# Nanobody substitutions against a Chloroflexota GST N-terminal domain-containing protein

The residue to watch on this target is a loop leucine just past a helix, where all three of the starting nanobody's CDRs meet. The target is a GST N-terminal domain-containing protein from Chloroflexota, possibly just one domain of it. All structures and outcomes here are computed rather than measured, so real binding may differ.

Target: MADLILYTLRTCPTCERARRDLAAEGVHFEERVIDDNAQWFEEASRLALTVPILVRGDSVEVGWKGEIG

Starting nanobody: EVQLLESGGGEVQPGGSLRLSCAASGFTSTFSLESWYRQAPGKQREWVSTIMPNGYLLYAESVKGRFTISRDNAKNTLYLQMSSLRAEDTAVYYCAKRVAVRTSSGGEEQVLYWGQGTLVTVKP

Folding the sequences together gives this model.
Amino acid sequence: MADLILYTLRTCPTCERARRDLAAEGVHFEERVIDDNAQWFEEASRLALTVPILVRGDSVEVGWKGEIG
Amino acid sequence: EVQLLESGGGEVQPGGSLRLSCAASGFTSTFSLESWYRQAPGKQREWVSTIMPNGYLLYAESVKGRFTISRDNAKNTLYLQMSSLRAEDTAVYYCAKRVAVRTSSGGEEQVLYWGQGTLVTVKP
Repeated sequence: MADLILYTLRTCPTCERARRDLAAEGVHFEERVIDDNAQWFEEASRLALTVPILVRGDSVEVGWKGEIG
Repeated sequence: EVQLLESGGGEVQPGGSLRLSCAASGFTSTFSLESWYRQAPGKQREWVSTIMPNGYLLYAESVKGRFTISRDNAKNTLYLQMSSLRAEDTAVYYCAKRVAVRTSSGGEEQVLYWGQGTLVTVKP
């Protein structure tokens, strides 16, 4: 099921790695590129100060494999 | 002890330019989101622009190409350069800073600080 939301910036290297790793693992996710949408920016900003942000149900993970931005 | 102080507002003709400043003091961390918001009379406060900790710049669609956010780290001051101003840009402009703050229990919370606002009026 696609119940993972990934908040990213277009030019964020860590976001690119997260996107690639998730796709390679066959994980379904909805990507919200905050560069493109003020509402997605506001959602993301309430969760964390940087990207990537992974949301699964009530769980929020910031960063990917120990890296951010 | 923390303070955000906006300045630079005023009256301007359509098509004009203004630069807003937000001087920050008392903050112990530079890892923050720094933003401009605005609130026109009778409307909800709306997001305008953000600079993220790693220097990424974000803009609301209504201001892209006309407004530029920047920061002078030496002066601990956030700027909003506004150009091609329109009547719909009339609002009180607020700077905001979102930081992570350690709680007394050892956890971490995000805290959003606001300035007092500076009025921008673009004449009809």

Numbering is sequential along each chain, with no antibody scheme. That leucine is target L49, surrounded by binder F31, L33, P53 and R98. Binder W47, T50 and L58 cover target F41 on the helix, while binder M52, Y56 and L58 meet target L9. Each mutant is compared with the template, meaning the best design so far.

## P53G

The interface after P53G is predicted to be less stable. In the template, this CDR2 proline rests against target L49. Glycine removes the ring and frees the backbone, which may cost both a nonpolar contact and the loop's shape.

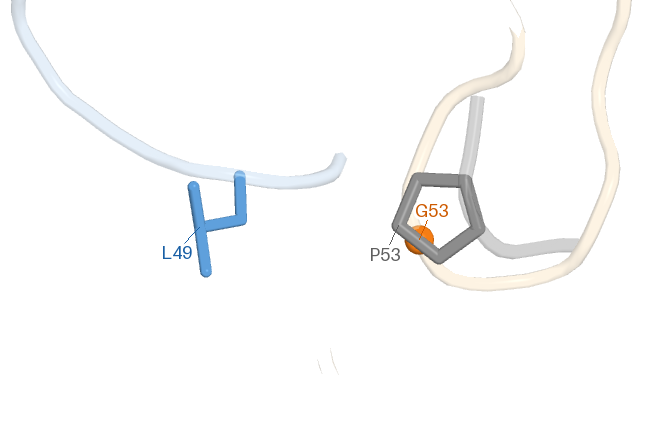
P53G beside target L49, with the old side chain in gray, the new residue in orange and the target in blue. Only one of the repeated predictions is pictured each time, with dashes for its possible hydrogen bonds; the discussion ignores those that don't recur across predictions.

## M52N and Q110R

For this mutant, predicted binding deteriorates sharply. M52 in CDR2 contacts target L9 and T50, while Q110 in CDR3 hydrogen-bonds to the target's L47 backbone and touches its A48. Asparagine probably suits the leucine poorly, and arginine adds length and charge, but their effects cannot be separated.

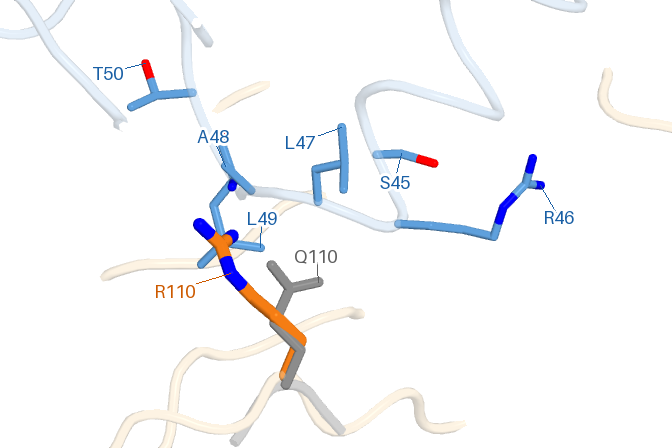
Q110R near target L47 and A48, with the mutant laid onto the template's pose.

## F31S, M52N and Y56N

Put simply, this trio is expected to make the binder stick far less tightly. F31 in CDR1 covers target L49, T50 and I68. Y56 in CDR2 joins M52 at target L9, touches target T11 and C12, and hydrogen-bonds to the T11 backbone. Three small polar replacements probably strip away much of this packing.

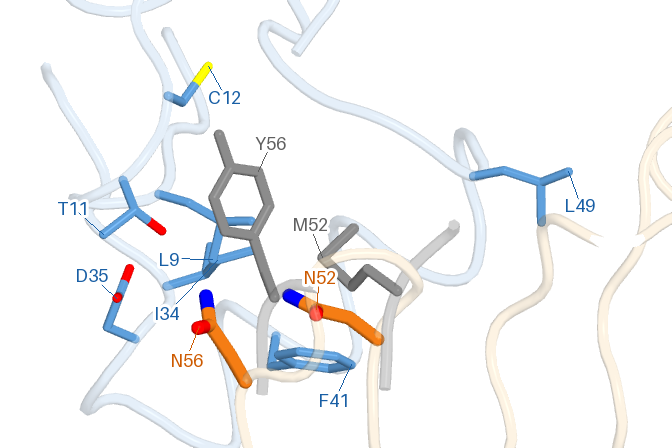
Y56N and M52N with target residues including L9, T11 and C12.

## R98S

Modelled with the target, R98S looks like a much weaker binder. The CDR3 arginine hydrogen-bonds to the backbone of target S45 and lies along that residue and target L49. Serine is probably too short to do either job.

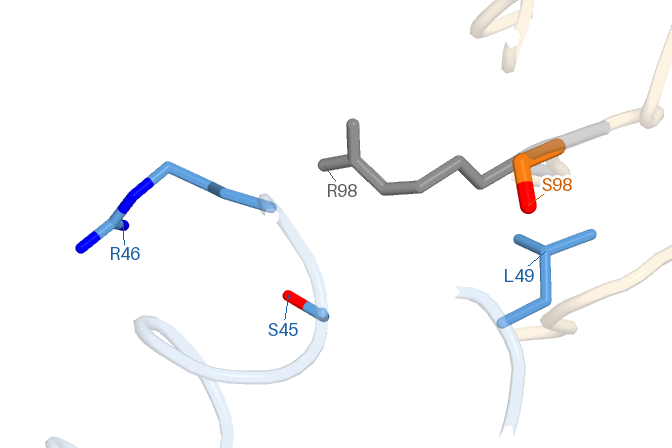
R98S superimposed on the template's pose, beside target S45, R46 and L49.

## S32D and Q110Y

This mutant's affinity is estimated to be lower than the template's. S32 in CDR1 only grazes target L49, so aspartate could put a charge beside a greasy side chain. Tyrosine may also forfeit Q110's hydrogen bond to the target's L47 backbone. Either could account for the drop.

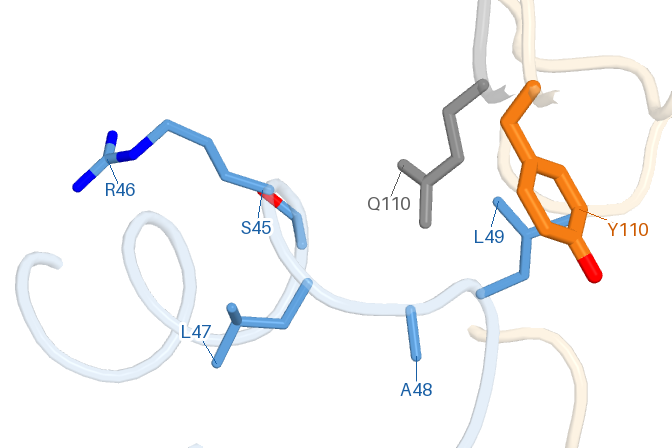
Q110Y overlaid on the template's pose, along target S45 through L49.

## P53N

The modelled interface after P53N is much less stable. Asparagine replaces the ring against target L49 with a polar amide. Together with the glycine result, this suggests that proline's rigidity, its nonpolar surface or both matter here.

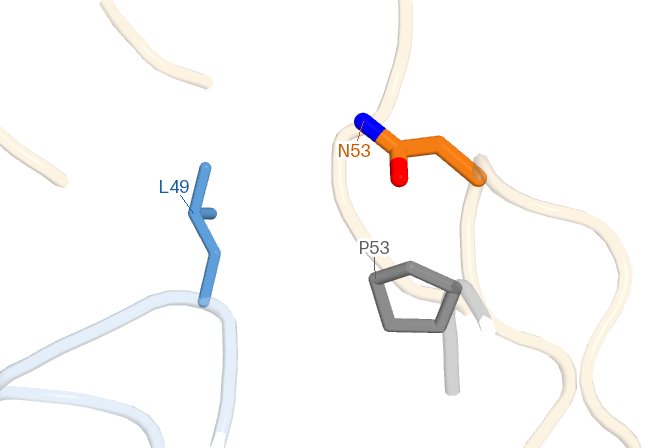
P53N next to target L49.

## R98W

For R98W, computed binding deteriorates severely. Tryptophan offers plenty of surface for target L49, but probably cannot reproduce arginine's hydrogen bond to the target's S45 backbone. Since serine also fares badly, the position seems to need a long, flexible hydrogen-bond donor.

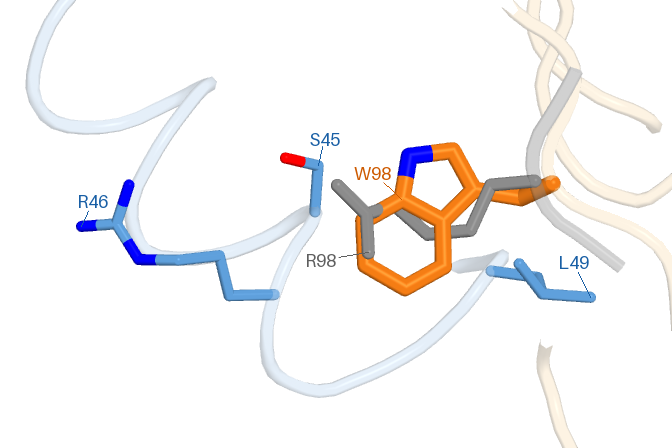
R98W placed on the template's pose, with target S45, R46 and L49.

## S35W, Y56L and Q110F

In short, these substitutions are predicted to loosen the binder's grip. Binder S35 just brushes target F41, and tryptophan may crowd that spot. Leucine and phenylalanine also lack the polar groups of Y56 and Q110, which hydrogen-bond to the target backbone at T11 and L47. The mutant has no reliable placement on the target, so these explanations are inferred from the template.

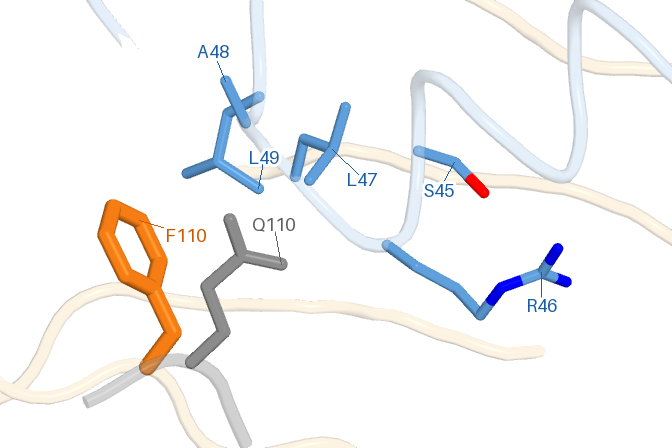
Q110F near target L47 and A48, with the mutant aligned to the template's pose.

## E34M and N54H

The interface after E34M and N54H is predicted to be more stable. In CDR2, N54 only skims target T50 and G69, whereas histidine settles against G69, the last residue of the target chain. Binder position 34 has no lasting target contact before or after. Meanwhile, binder Y56 loses its hydrogen bond and packing with target T11.

The histidine contact may contribute, but so may an indirect effect of methionine. Both substitutions enter the template.

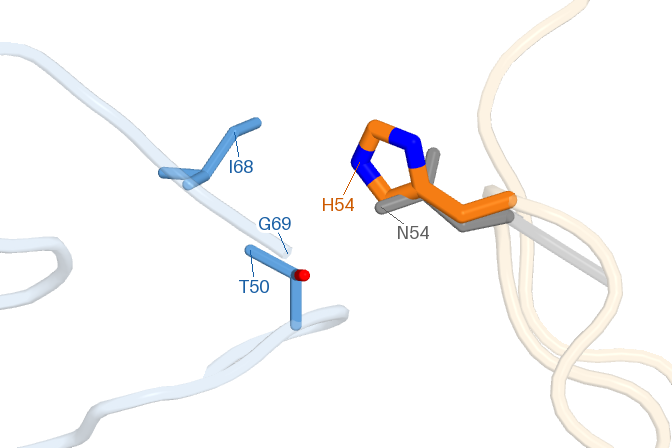
N54H with target T50, I68 and G69.

## M52W

Modelled in the complex, M52W appears to be a far weaker binder. Methionine fits against target L9 and T50 with a slim chain that can bend. A rigid indole is probably too bulky for that space, even though it is hydrophobic.

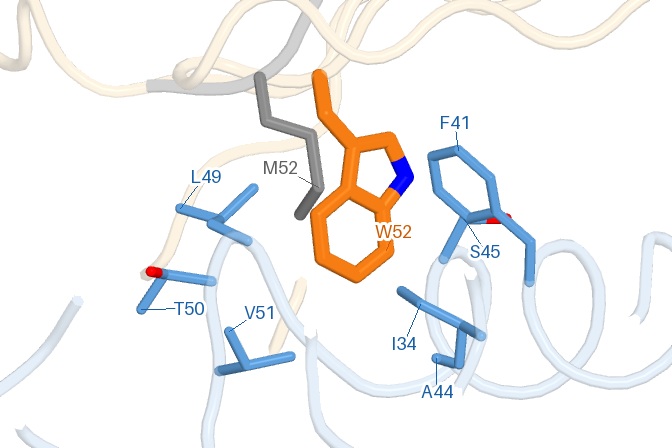
M52W among target residues including I34, F41, L49 and T50.

## Q110P

The affinity of Q110P is estimated to be higher than the template's. Glutamine's hydrogen bond to the target's L47 backbone disappears, and proline instead lies against target R46, L47 and A48 at the end of the helix. Binder R98 also gains a further hydrogen bond to target S45.

A compact ring may fit this surface while steadying CDR3. Q110P is carried forward.

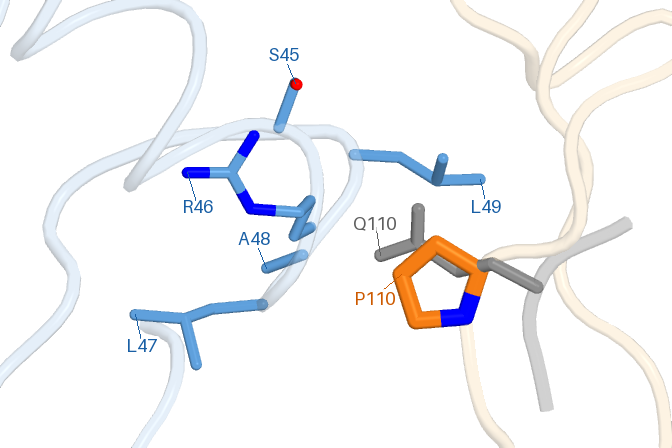
Q110P alongside target S45 through L49.

## A100L

The modelled interface after A100L is about as stable as before. This CDR3 alanine hardly reaches target L49, while leucine makes full contact. The added packing brings no clear benefit, and the contacts do not explain why. The template keeps alanine.

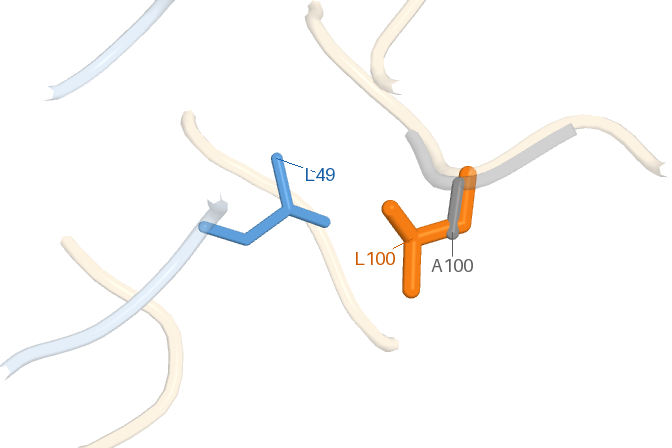
A100L beside target L49.

## L33W

For L33W, predicted binding deteriorates greatly. L33 in CDR1 sits against target S45 and L49, both of which also meet binder R98. Tryptophan probably overfills this shared space and holds the surfaces apart.

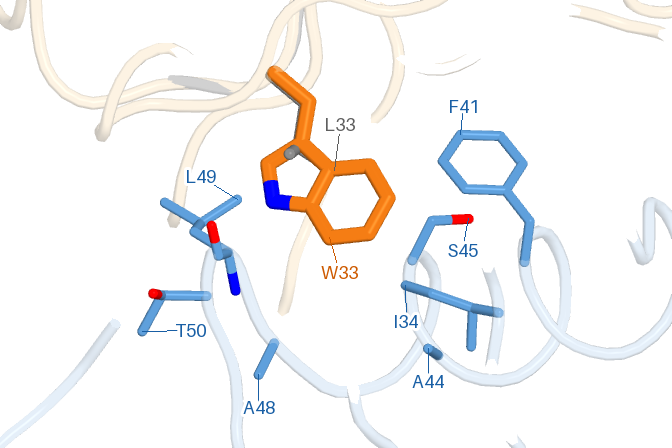
L33W with target residues including F41, S45 and L49.

## H54W and L58P

Put simply, this pair is expected to make the binder stick much less tightly. In the current template, H54 touches target I68 and G69, and L58 spans target L9, I34, D35 and F41. Proline could shrink that broad contact and distort the binder's strand, while tryptophan could crowd the target's chain end. Neither substitution is tested alone.

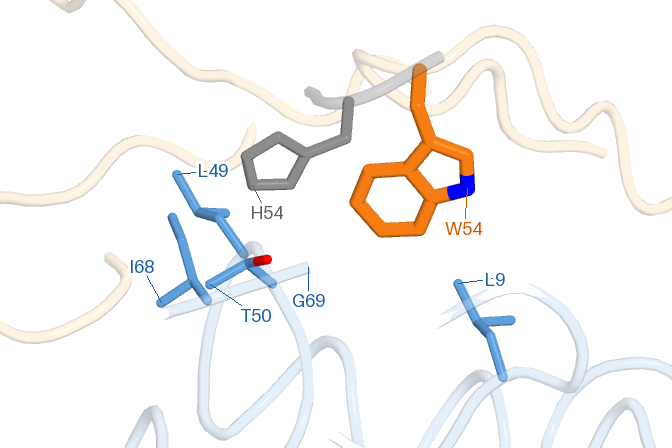
H54W near target T50, I68 and G69.

## M34D, H54G and A100L

Modelled with the target, this mutant is seemingly a stronger binder. Binder position 34 still makes no steady contact, and glycine gives up histidine's contacts with target I68 and G69. L100 now leans on target L49, and binder P53 gains a contact with target T50.

Glycine may let CDR2 settle differently, but no substitution can take sole credit, and A100L alone makes little difference. All three join the template.

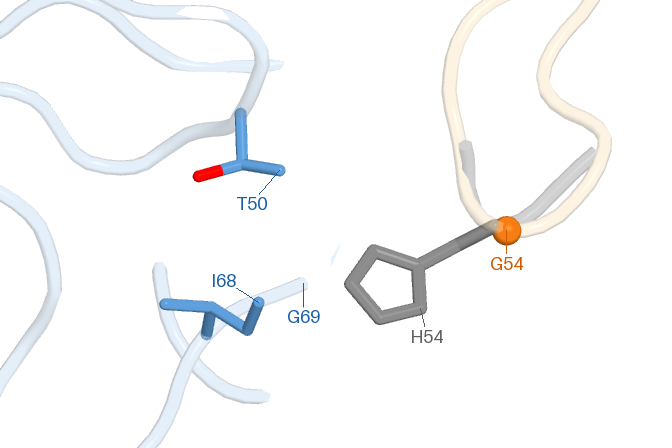
H54G with target T50, I68 and G69.

## P53F, L58R and L100T

This mutant's affinity is estimated to be far below the template's. Phenylalanine replaces the compact proline against target L49 and T50, and threonine offers target L49 less nonpolar surface than L100 does. Arginine might seem a partner for target D35, but L58's other contacts, target L9, I34 and F41, are hydrophobic. Burying a charge there is one plausible cause.

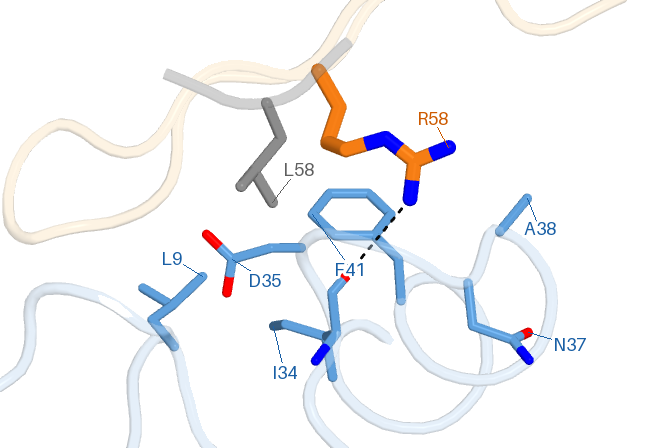
L58R among target residues including L9, I34, D35 and F41.

## L33D, P53E and Y56F

The interface after these substitutions is predicted to be far less stable. L33 and P53 both flank target L49, and carboxylates there would probably pay heavily for shedding water. Y56F keeps the aromatic ring that meets target L9 and C12, so it looks milder, though its own effect is unknown.

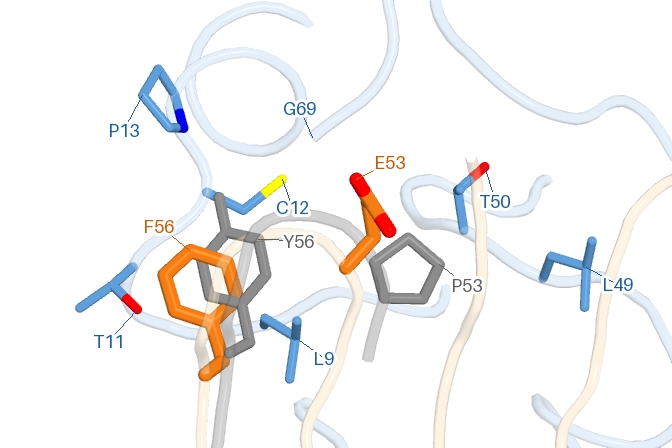
Y56F and P53E with target residues including L9, C12, L49 and T50.

## V99I

For V99I, predicted binding persists essentially unchanged. Both valine and isoleucine at this CDR3 position make only glancing contact with target L49, so the extra carbon seems to have little to do. The template keeps valine.

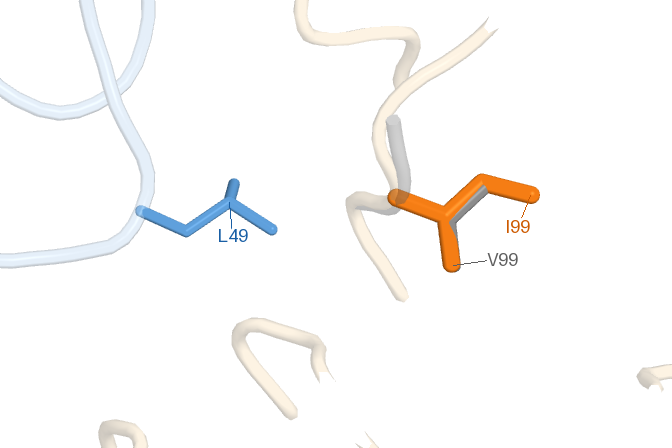
V99I near target L49.

## The best design and what the target wants

The best design overall is the M34D, H54G and A100L mutant, which also carries Q110P. Relative to the start, it has E34D, N54G, A100L and Q110P. It ranks far above the start in predicted binding, with moderate confidence in the modelled interface.

Final nanobody: EVQLLESGGGEVQPGGSLRLSCAASGFTSTFSLDSWYRQAPGKQREWVSTIMPGGYLLYAESVKGRFTISRDNAKNTLYLQMSSLRAEDTAVYYCAKRVLVRTSSGGEEPVLYWGQGTLVTVKP

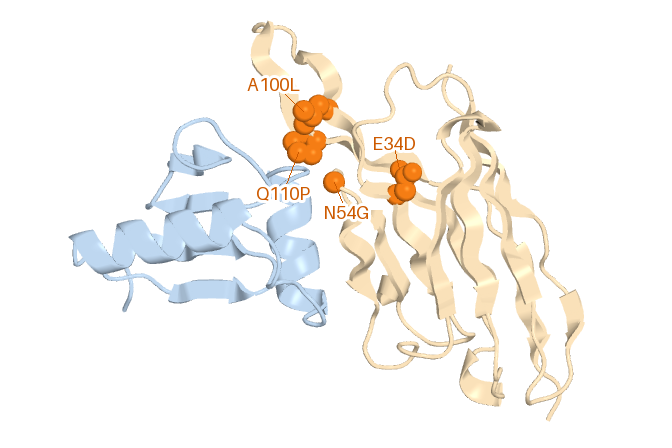
The whole final complex, with the target in pale blue, the binder in pale orange and the side chains that differ from the start as orange spheres.

The predictions favor a close-fitting nonpolar collar around target L49, built from binder F31, L33 and P53, with L100 an addition that does little by itself. They also favor keeping binder M52, Y56 and L58 over target L9, with the two aliphatic side chains reaching target I34. In the framework, binder W47 and T50 contact target F41, and binder Y37 hydrogen-bonds to target E42, although no mutant tests these positions.

In CDR3, the preferred residues are arginine at 98, for its reach and hydrogen bonds to target S45, and proline at 110, against target L47. Binder positions 34 and 54 can change without needing a steady target contact.

The clearest things to avoid are tryptophan at binder 33, 52 or 98, serine at 98, and glycine or asparagine at 53. Polar or charged replacements on the hydrophobic patches also look unfavorable, though most of that evidence comes from combined substitutions.